# Side-chain swaps in an antibody against an alpha/beta hydrolase-like protein

The target is a KANL3/Tex30 alpha/beta hydrolase-like domain-containing protein from Actinomycetes, possibly just one domain of it.

Target sequence: MTVAEAVGSALGIPVLRLDFPARLAGRRAPDRAPVAVAHVHEQAAAFCAEHRIEPDALLLGGRSYGGRMCSMAVAEGLPCAGLALLSYPLHPPGKPERLRVEHFGALVVPVLWVSGERDPFGRPDEVDAHVGAIPGPVTRVHLPGAHDVRGKDAEVAAAVVDWAARL

Starting antibody Fv, numbered sequentially along each chain: VH: EVQLQQSGPELVKPGASVKMSCKASGYTFTLYWIHWNKQSHGKSLEWIGYIDPEDGDTGYNHKFKGKATLTVDKSSSTAYMDVRTLTSEDSAVYYCGRETHAVLTYWGQGTTLTVSS VL: DVLMTQTPLSLPVSLGDQASISCRSSQTVSKYNGFYFFEWYLQKPGQSPKLLIYKASNRFSGVPDRFSGSGSGTDFTLKISRVEAEDLGVYYCFQETNNVFTFGGGTKLEIK

In silico complex, binder last:
């Protein structure tokens, strides 16, 4: 059971697990960011329409690349009630100067930030240095592990459920 | 409102290089890619390349590889194009443009480059 | 490399006429969720190009409904149901295939 499915079951809400176009086509390389962000907008709108959800009641989020694409969509105005960032890739491993944080000032919704304590894409001290730029209220959760946070799906799902219940 | 303000006209000699700019305003610069296009007088548009302002990643039309170099400066929200080893065939109007969700949506006003002896 | 063949190169019309412009790609244009990465632009004299149609058939905000786009695969068409004076200028198609972008050669829409 995925994190998304566990959250949906616990909250009694519909859930969409979004696949990006490159993966749906069986390609190994990820989409260009503009294509992936466009896909987030389109799938969020379709999901809200299908389930008759007000756009500003949507909970949005993702792991790593997917979370970053969701954060970019929200920064450019996609309505949602909250944004869950799971292992957000602040920078490539070994390249801490290549930060992916310039849009944080536009994140005005509640944000859940879940990261591994040894994540080479962003250690907790690096995360602390940058999440202050997010105007929305930020909930931080640290878990043991690296970028994948292996074996912690239940803990991640519980963190998302607990955060979502407080919104 | 989204605006792309390009640098002014350039008159340069053959063999020189030129660097032109495209200053973005009205949005968060790193969220959207910038494209560059060339239009020789009385001719069609040609796509030169794109740049992702977040990390500087580029893609080029093979015709312009080695001829044009795209860069950005995040702190000034400005994209740049450097065109080297100029000839009269480089005389053109050069446009920057911003894509929105994979669609080239906004265009700068153009920079006229004249390469003349 | 993808070649875009745009026809006609010049299209003289009277105001109120129907106009039709075609683009043919040498390769199938990239597709996303059933939509093609294919656009139409209008460039009026002395101006930058302006977006008219995206995803082959969607009108951009503010574009009058007399403009319509259609097509699939390699063949795409822009139609103007009743040409007005503000529609005169040069039309360009534009496509993406595997992160490489190509303009058509342009079609000048002008008064007879």
């Amino acid at each position: 059971m995925t994190v998304a499915e566990a959250v949906g079951s616990a909250l009694g809400i519909p859930v969409l697990r979004l696949d990006f176009p490159a993966r749906l086509a069986g390609r190994r390389a990820p989409d260009r960011a503009p294509v992936a962000v466009a896909h987030v907008h389109e799938q969020a709108a379709a999901f809200c329409a299908e389930h008759r959800i007000e756009p500003d009641a949507l909970l949005l989020g993702g792991r790593s690349y997917g979370g970053r694409m969701c954060s970019m969509a929200v920064a450019e105005g996609l309505p949602c009630a909250g944004l869950a960032l799971l292992s957000y890739p602040l920078h490539p491993p070994g390249k801490p100067e290549r930060l992916r944080v310039e849009h944080f000032g536009a994140l005005v919704v509640p944000v859940l930030w879940v990261s591994g304590e040894r994540d080479p894409f962003g250690r907790p001290d690096e995360v602390d240095a940058h999440v202050g730029a997010i105007p929305g209220p930020v909930t931080r959760v640290h878990l043991p592990g690296a970028h994948d946070v292996r074996g912690k799906d239940a803990e991640v799902a519980a963190a998302v459920v607990d955060w979502a219940a407080r919104l | 409102e989204v605006q792309l303000q390009q640098s002014g006209p350039e008159l340069v000699k053959p063999g020189a290089s030129v660097k032109m700019s495209c200053k973005a305003s009205g949005y968060t610069f790193t969220l959207y890619w910038i494209h560059w296009n060339k239009q020789s007088h009385g001719k069609s548009l040609e796509w030169i390349g794109y740049i992702d302002p977040e990390d500087g990643d580029t893609g080029y039309n093979h015709k312009f590889k080695g001829k044009a170099t795209l860069t950005v400066d995040k702190s000034s929200s400005t994209a740049y194009m450097d065109v080297r080893t100029l000839t009269s065939e480089d005389s053109a109007v050069y446009y920057c443009g911003r894509e929105t969700h994979a669609v080239l949506t906004y265009w700068g006003q153009g920079t006229t480059l004249t390469v003349s002896s | 490399d993808v070649l875009m063949t745009q026809t006609p190169l010049s299209l003289p019309v009277s105001l109120g006429d129907q106009a039709s412009i075609s683009c043919r790609s040498s390769q199938t244009v990239s597709k996303y969720n059933g939509f093609y990465f294919f656009e139409w632009y209008l460039q009026k004299p002395g101006q930058s190009p302006k977006l008219l149609i995206y995803k082959a058939s969607n009108r951009f905000s503010g574009v009058p409904d007399r403009f319509s786009g259609s097509g699939s695969g390699t063949d795409f068409t822009l139609k103007i149901s009743r040409v007005e004076a503000e529609d005169l200028g040069v039309y360009y198609c534009f496509q993406e295939t595997n992160n490489v972008f190509t303009f058509g050669g342009g079609t000048k829409l002008e008064i007879k």

The target's site spans helical residues, including P34, V35, H41, M72 and E76, and loop residues, including R27, R32 and R98 through H103. Antibody residues are marked heavy or light. All structures and binding outcomes here come from computation, not from laboratory measurement.

## Heavy D55P

What happens with a swap of D to P at heavy position 55?

Prediction: Computed binding goes down sharply from the start, and the variant has no reliable pose. Heavy D55 only grazes target R98, so the contacts explain little. Proline may restrict the CDR-H2 backbone unfavorably.

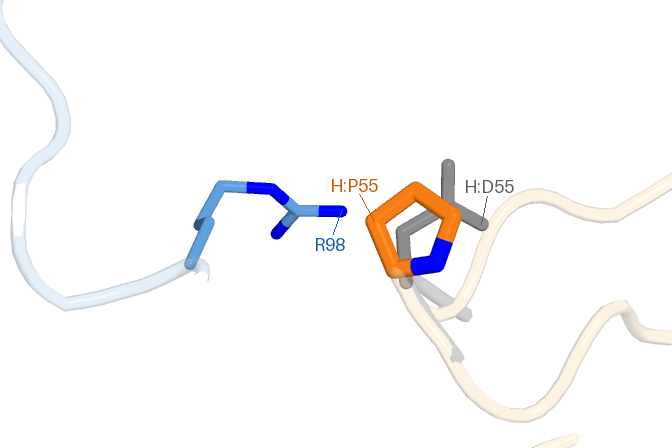
Heavy D55P is shown near target R98, with the old side chain gray, the new one orange and target residues blue. Here and below, any dashes link polar atoms that lie close in one sampled model; the description keeps to bonds found in a majority of the models.

## Heavy E54Q and E99Q

What if E goes to Q at both heavy positions 54 and 99?

Prediction: Computed binding goes far down, leaving the pose uncertain. Heavy E54 forms a salt bridge with target R68, and heavy E99 with target R32. Glutamine keeps the shape but lacks the charge, though either swap could be responsible.

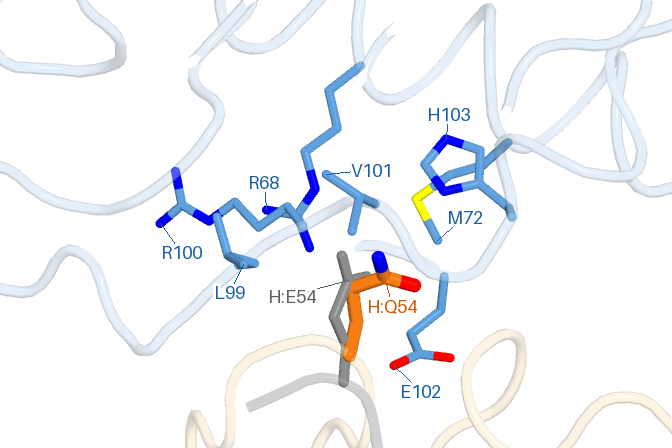
Heavy E54Q is shown with target R68, M72 and L99 through H103.

## Heavy E54I and H101L

How does the design fare with E to I at heavy position 54 and H to L at heavy position 101?

Prediction: There is a large drop in computed binding, and no dependable placement. Isoleucine cannot pair with target R68, nor can leucine reproduce heavy H101's hydrogen bonds to target H41 and E76. Their separate effects are unknown.

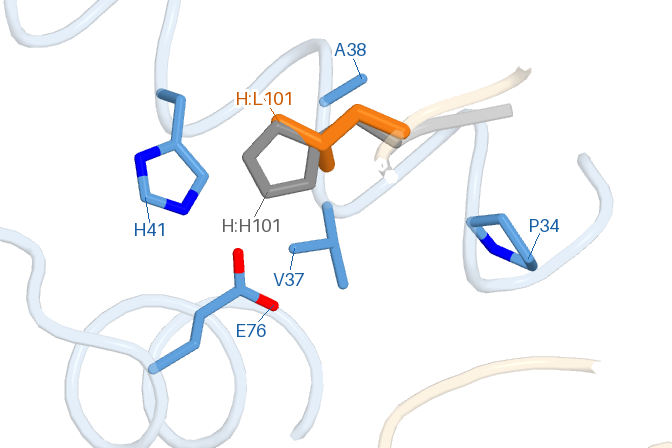
Heavy H101L is laid onto the earlier pose beside target A38, H41 and E76.

## Heavy L31P and light N99V

What follows from L to P at heavy position 31, with N to V at light position 99?

Prediction: Computed binding goes down steeply, and the pose becomes doubtful. Heavy L31 rests against target M72, A75 and H103, while light N99 touches target R32. Proline shortens one contact surface and valine removes an amide near arginine; either could hurt.

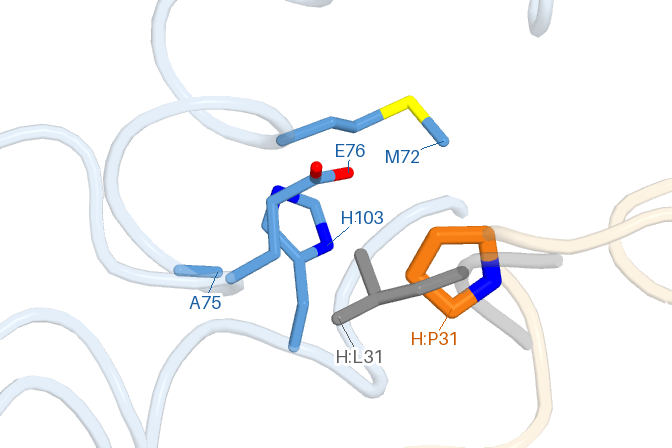
Heavy L31P is laid onto the earlier pose near target M72, A75, E76 and H103.

## Heavy H101F

What does H to F at heavy position 101 do alone?

Prediction: It sends computed binding far down, with no trustworthy pose. Phenylalanine keeps a ring that could lie against target A38, but cannot hydrogen-bond to target H41 or E76. Together with the leucine variant, this suggests the position needs polar atoms.

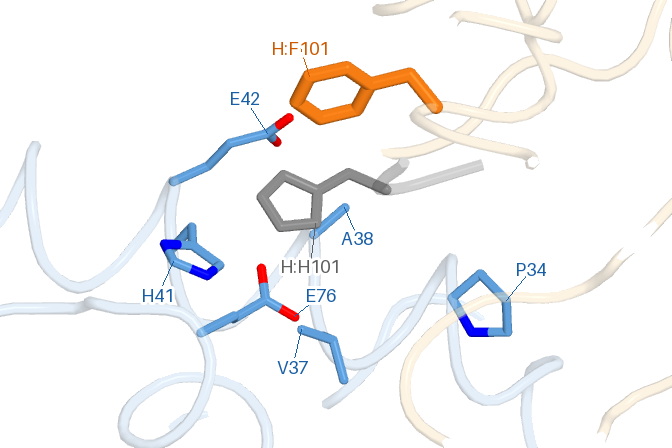
Heavy H101F is laid onto the earlier pose among target A38, H41, E42 and E76.

## Heavy L31A

What about L to A at heavy position 31?

Prediction: Computed binding goes down heavily, and the model cannot place the antibody with confidence. Alanine probably lacks the reach to cover target M72, A75 and H103 as leucine does. The starting design remains the best design so far.

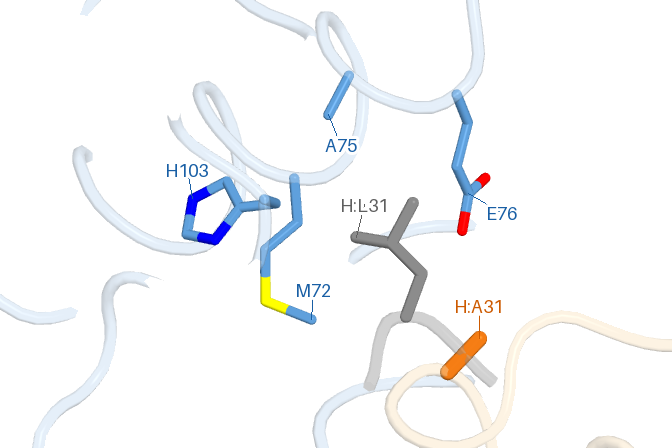
Heavy L31A is shown beside target M72, A75, E76 and H103.

## Heavy E54Y

What comes of E to Y at heavy position 54?

Prediction: Computed binding goes up, and this becomes the best design so far. Glutamate pairs with target R68 and touches R100. Tyrosine gives up that salt bridge but nestles against target M72, R100, E102 and H103, hydrogen-bonding to H103 and to the backbone of R100, V101 and E102. A broad ring with a hydroxyl seems to suit this loop's exposed backbone.

Heavy K74 also gains a salt bridge with target E102, while heavy T28, T30 and L31 lose their packing against target H103, E102 and M72, respectively.

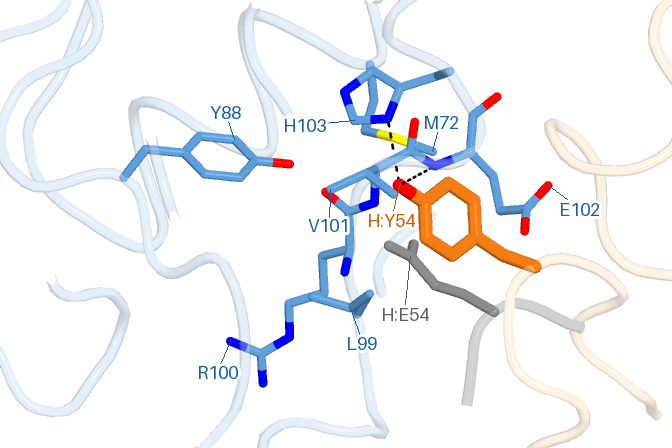
Heavy E54Y is shown with target M72, Y88 and L99 through H103.

## Heavy L31A and D55W

With heavy Y54 carried forward, what do L to A at heavy position 31 and D to W at heavy position 55 bring?

Prediction: Computed binding goes far down, and no convincing pose emerges. Heavy L31 now lies against target A75 and E76, while heavy D55 has no lasting contact. The alanine was harmful alone earlier and might account for the loss, so tryptophan's role is unclear.

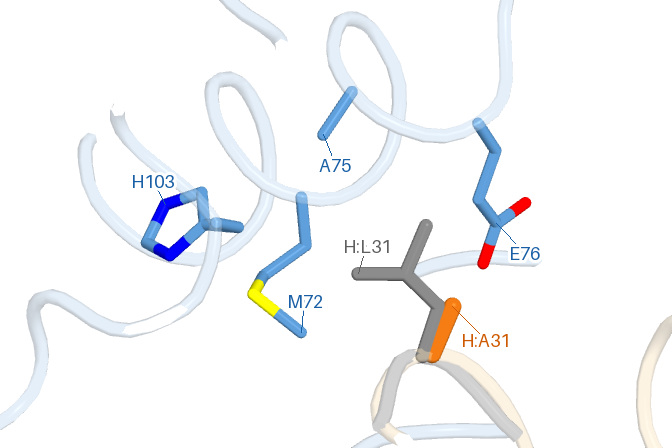
Heavy L31A is laid onto the earlier pose near target M72, A75, E76 and H103.

## Light F101S

How does F to S at light position 101 turn out?

Prediction: Down goes computed binding, by a wide margin, and the pose is unreliable. Light F101 only brushes target R32, which hardly explains so large a loss. Its ring may support the antibody's own loops or the pairing of its chains.

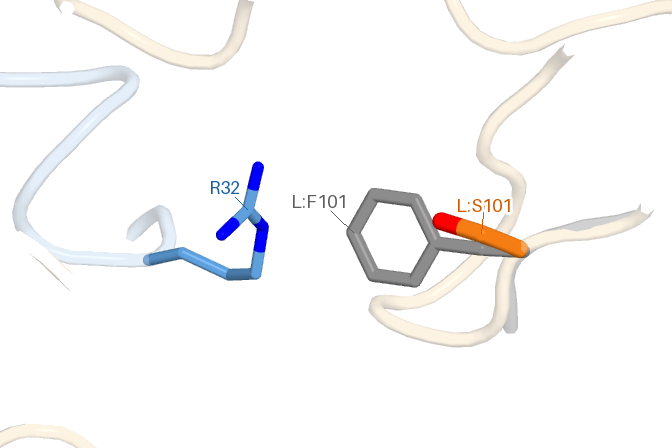
Light F101S is laid onto the earlier pose next to target R32.

## Heavy E99L

What is the effect of E to L at heavy position 99?

Prediction: Computed binding goes down greatly, without a settled pose. Leucine might still touch target P34, but cannot replace the salt bridge to target R32. The earlier design with glutamine here also fares poorly, consistent with a need for negative charge.

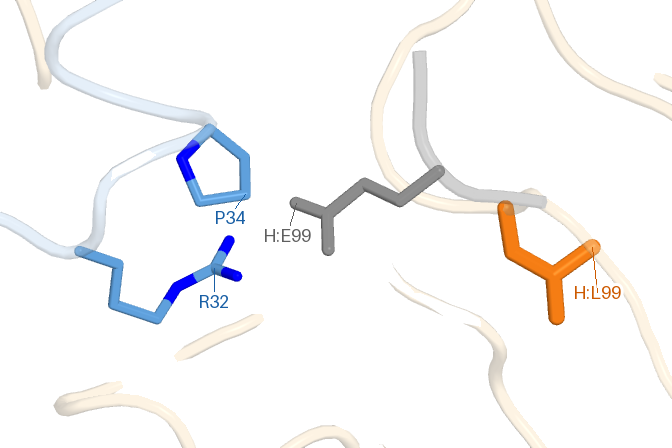
Heavy E99L is laid onto the earlier pose beside target R32 and P34.

## Heavy Y54G

What happens on changing Y to G at heavy position 54?

Prediction: The swap takes computed binding far down and leaves the placement uncertain. Glycine has no side chain to meet target M72 or hydrogen-bond along R100 through H103. This suggests that tyrosine's benefit comes from its own contacts, beyond simply removing glutamate.

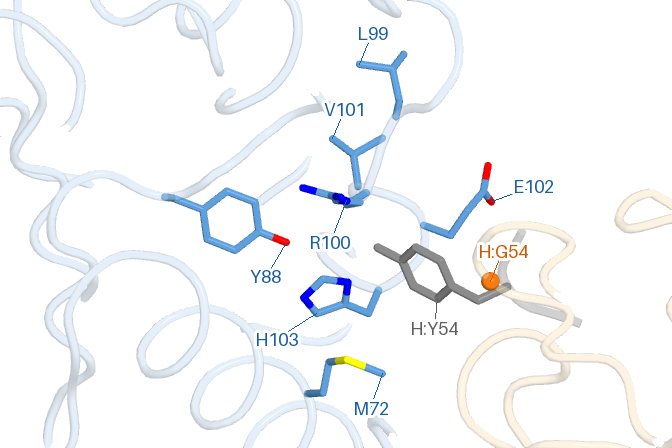
Heavy Y54G is shown with target M72, Y88 and L99 through H103.

## Heavy T30V

What does T to V at heavy position 30 change?

Prediction: Computed binding goes up, and the valine is kept alongside heavy Y54. Threonine at this stage just skims target E102, whereas valine sits against it, and heavy L31 regains contact with target M72. Trading a hydroxyl for a methyl may suit the nonpolar stem of the glutamate.

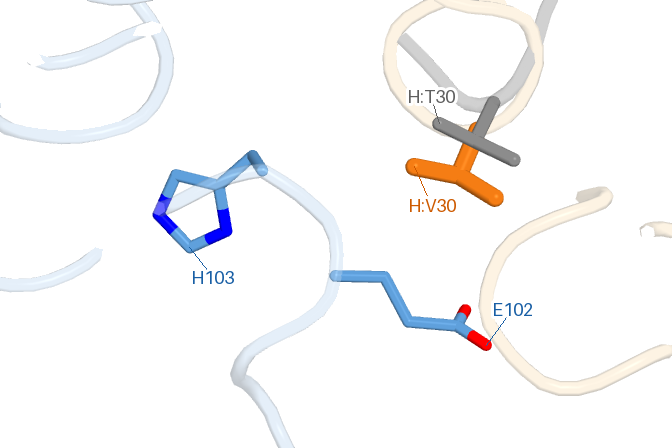
Heavy T30V is shown near target E102 and H103.

## Heavy W33Y and P53T

Where do W to Y at heavy position 33 and P to T at heavy position 53 lead?

Prediction: Computed binding goes up, so both swaps join the best design so far. Tyrosine lies against target R32 and P34, as tryptophan does, and neither residue at heavy position 53 holds a steady contact. Elsewhere, heavy Y32 regains a hydrogen bond to target E76, and heavy H101 adds packing against it. The loops may settle more favorably, but neither swap can be credited alone.

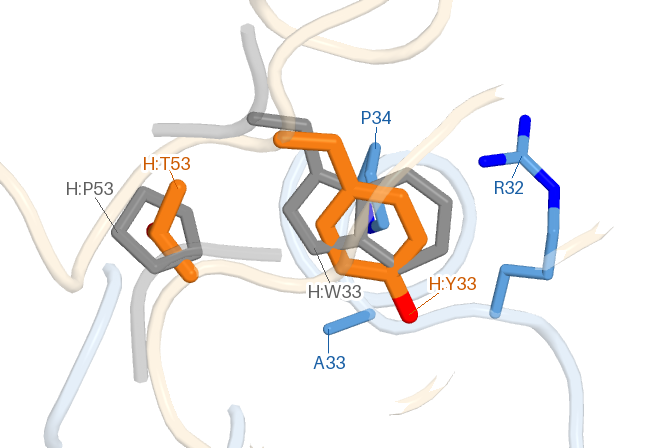
Heavy W33Y and P53T are shown with target R32, A33 and P34.

## Light F35K

What results from F to K at light position 35?

Prediction: Computed binding stays about level, and the swap is not kept. Neither side chain makes a persistent target contact, which may be why such different chemistry is tolerated.

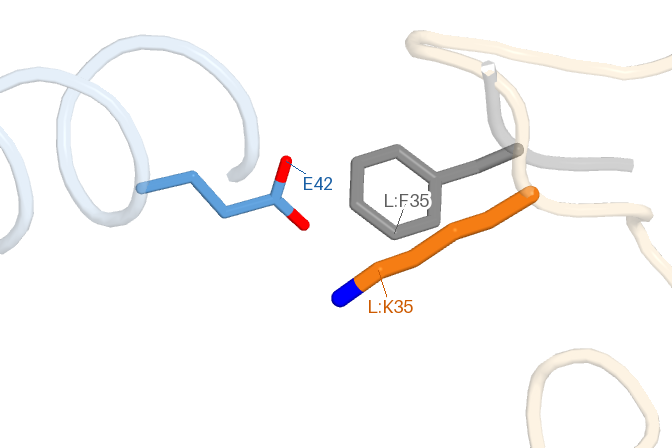
Light F35K is shown with target E42.

## Light Y32T

How does Y to T at light position 32 compare?

Prediction: Computed binding hardly moves, and tyrosine stays. At this stage it touches target P21 and R27 and hydrogen-bonds to R27. Threonine keeps only the P21 contact, while heavy Y33 picks up target A33. The R27 interaction therefore looks dispensable.

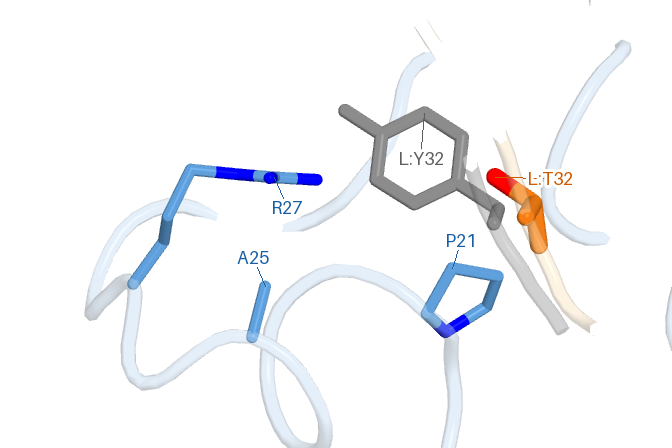
Light Y32T is shown near target P21, A25 and R27.

## The overall best design

The best design carries heavy T30V, W33Y, P53T and E54Y, with the light chain unchanged. Its computed binding is far above the start's, and its interface is modelled with confidence.

Final sequence: VH: EVQLQQSGPELVKPGASVKMSCKASGYTFVLYYIHWNKQSHGKSLEWIGYIDTYDGDTGYNHKFKGKATLTVDKSSSTAYMDVRTLTSEDSAVYYCGRETHAVLTYWGQGTTLTVSS VL: DVLMTQTPLSLPVSLGDQASISCRSSQTVSKYNGFYFFEWYLQKPGQSPKLLIYKASNRFSGVPDRFSGSGSGTDFTLKISRVEAEDLGVYYCFQETNNVFTFGGGTKLEIK

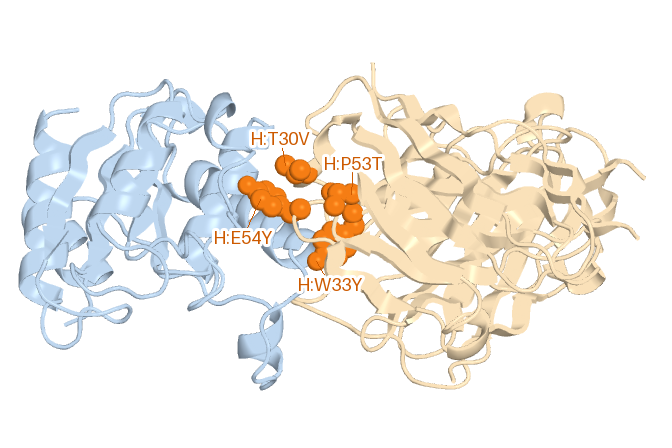
The final complex shows the target in pale blue, the antibody in pale orange and the changed side chains as orange spheres.

## What does this target want from a binder?

The predictions favor tyrosine at heavy position 54, against target M72 and the R100 to H103 loop, with heavy V30 and K74 meeting target E102. They favor leucine's nonpolar reach at heavy position 31, a negative charge at heavy position 99 for target R32, and a hydrogen-bonding histidine at heavy position 101 for target H41 and E76. Heavy Y33 and T53 are favored as a pair. Light N33, F37 and K55 meet target H39, V35 and E42, respectively, though no swap tests them.

The predictions argue against shrinking heavy L31, stripping the side chain from heavy Y54, or putting purely nonpolar side chains at heavy positions 99 and 101. Proline at heavy position 55 and serine at light position 101 are also disfavored, even though the residues they replace have little target contact. Light positions 32 and 35 appear more forgiving.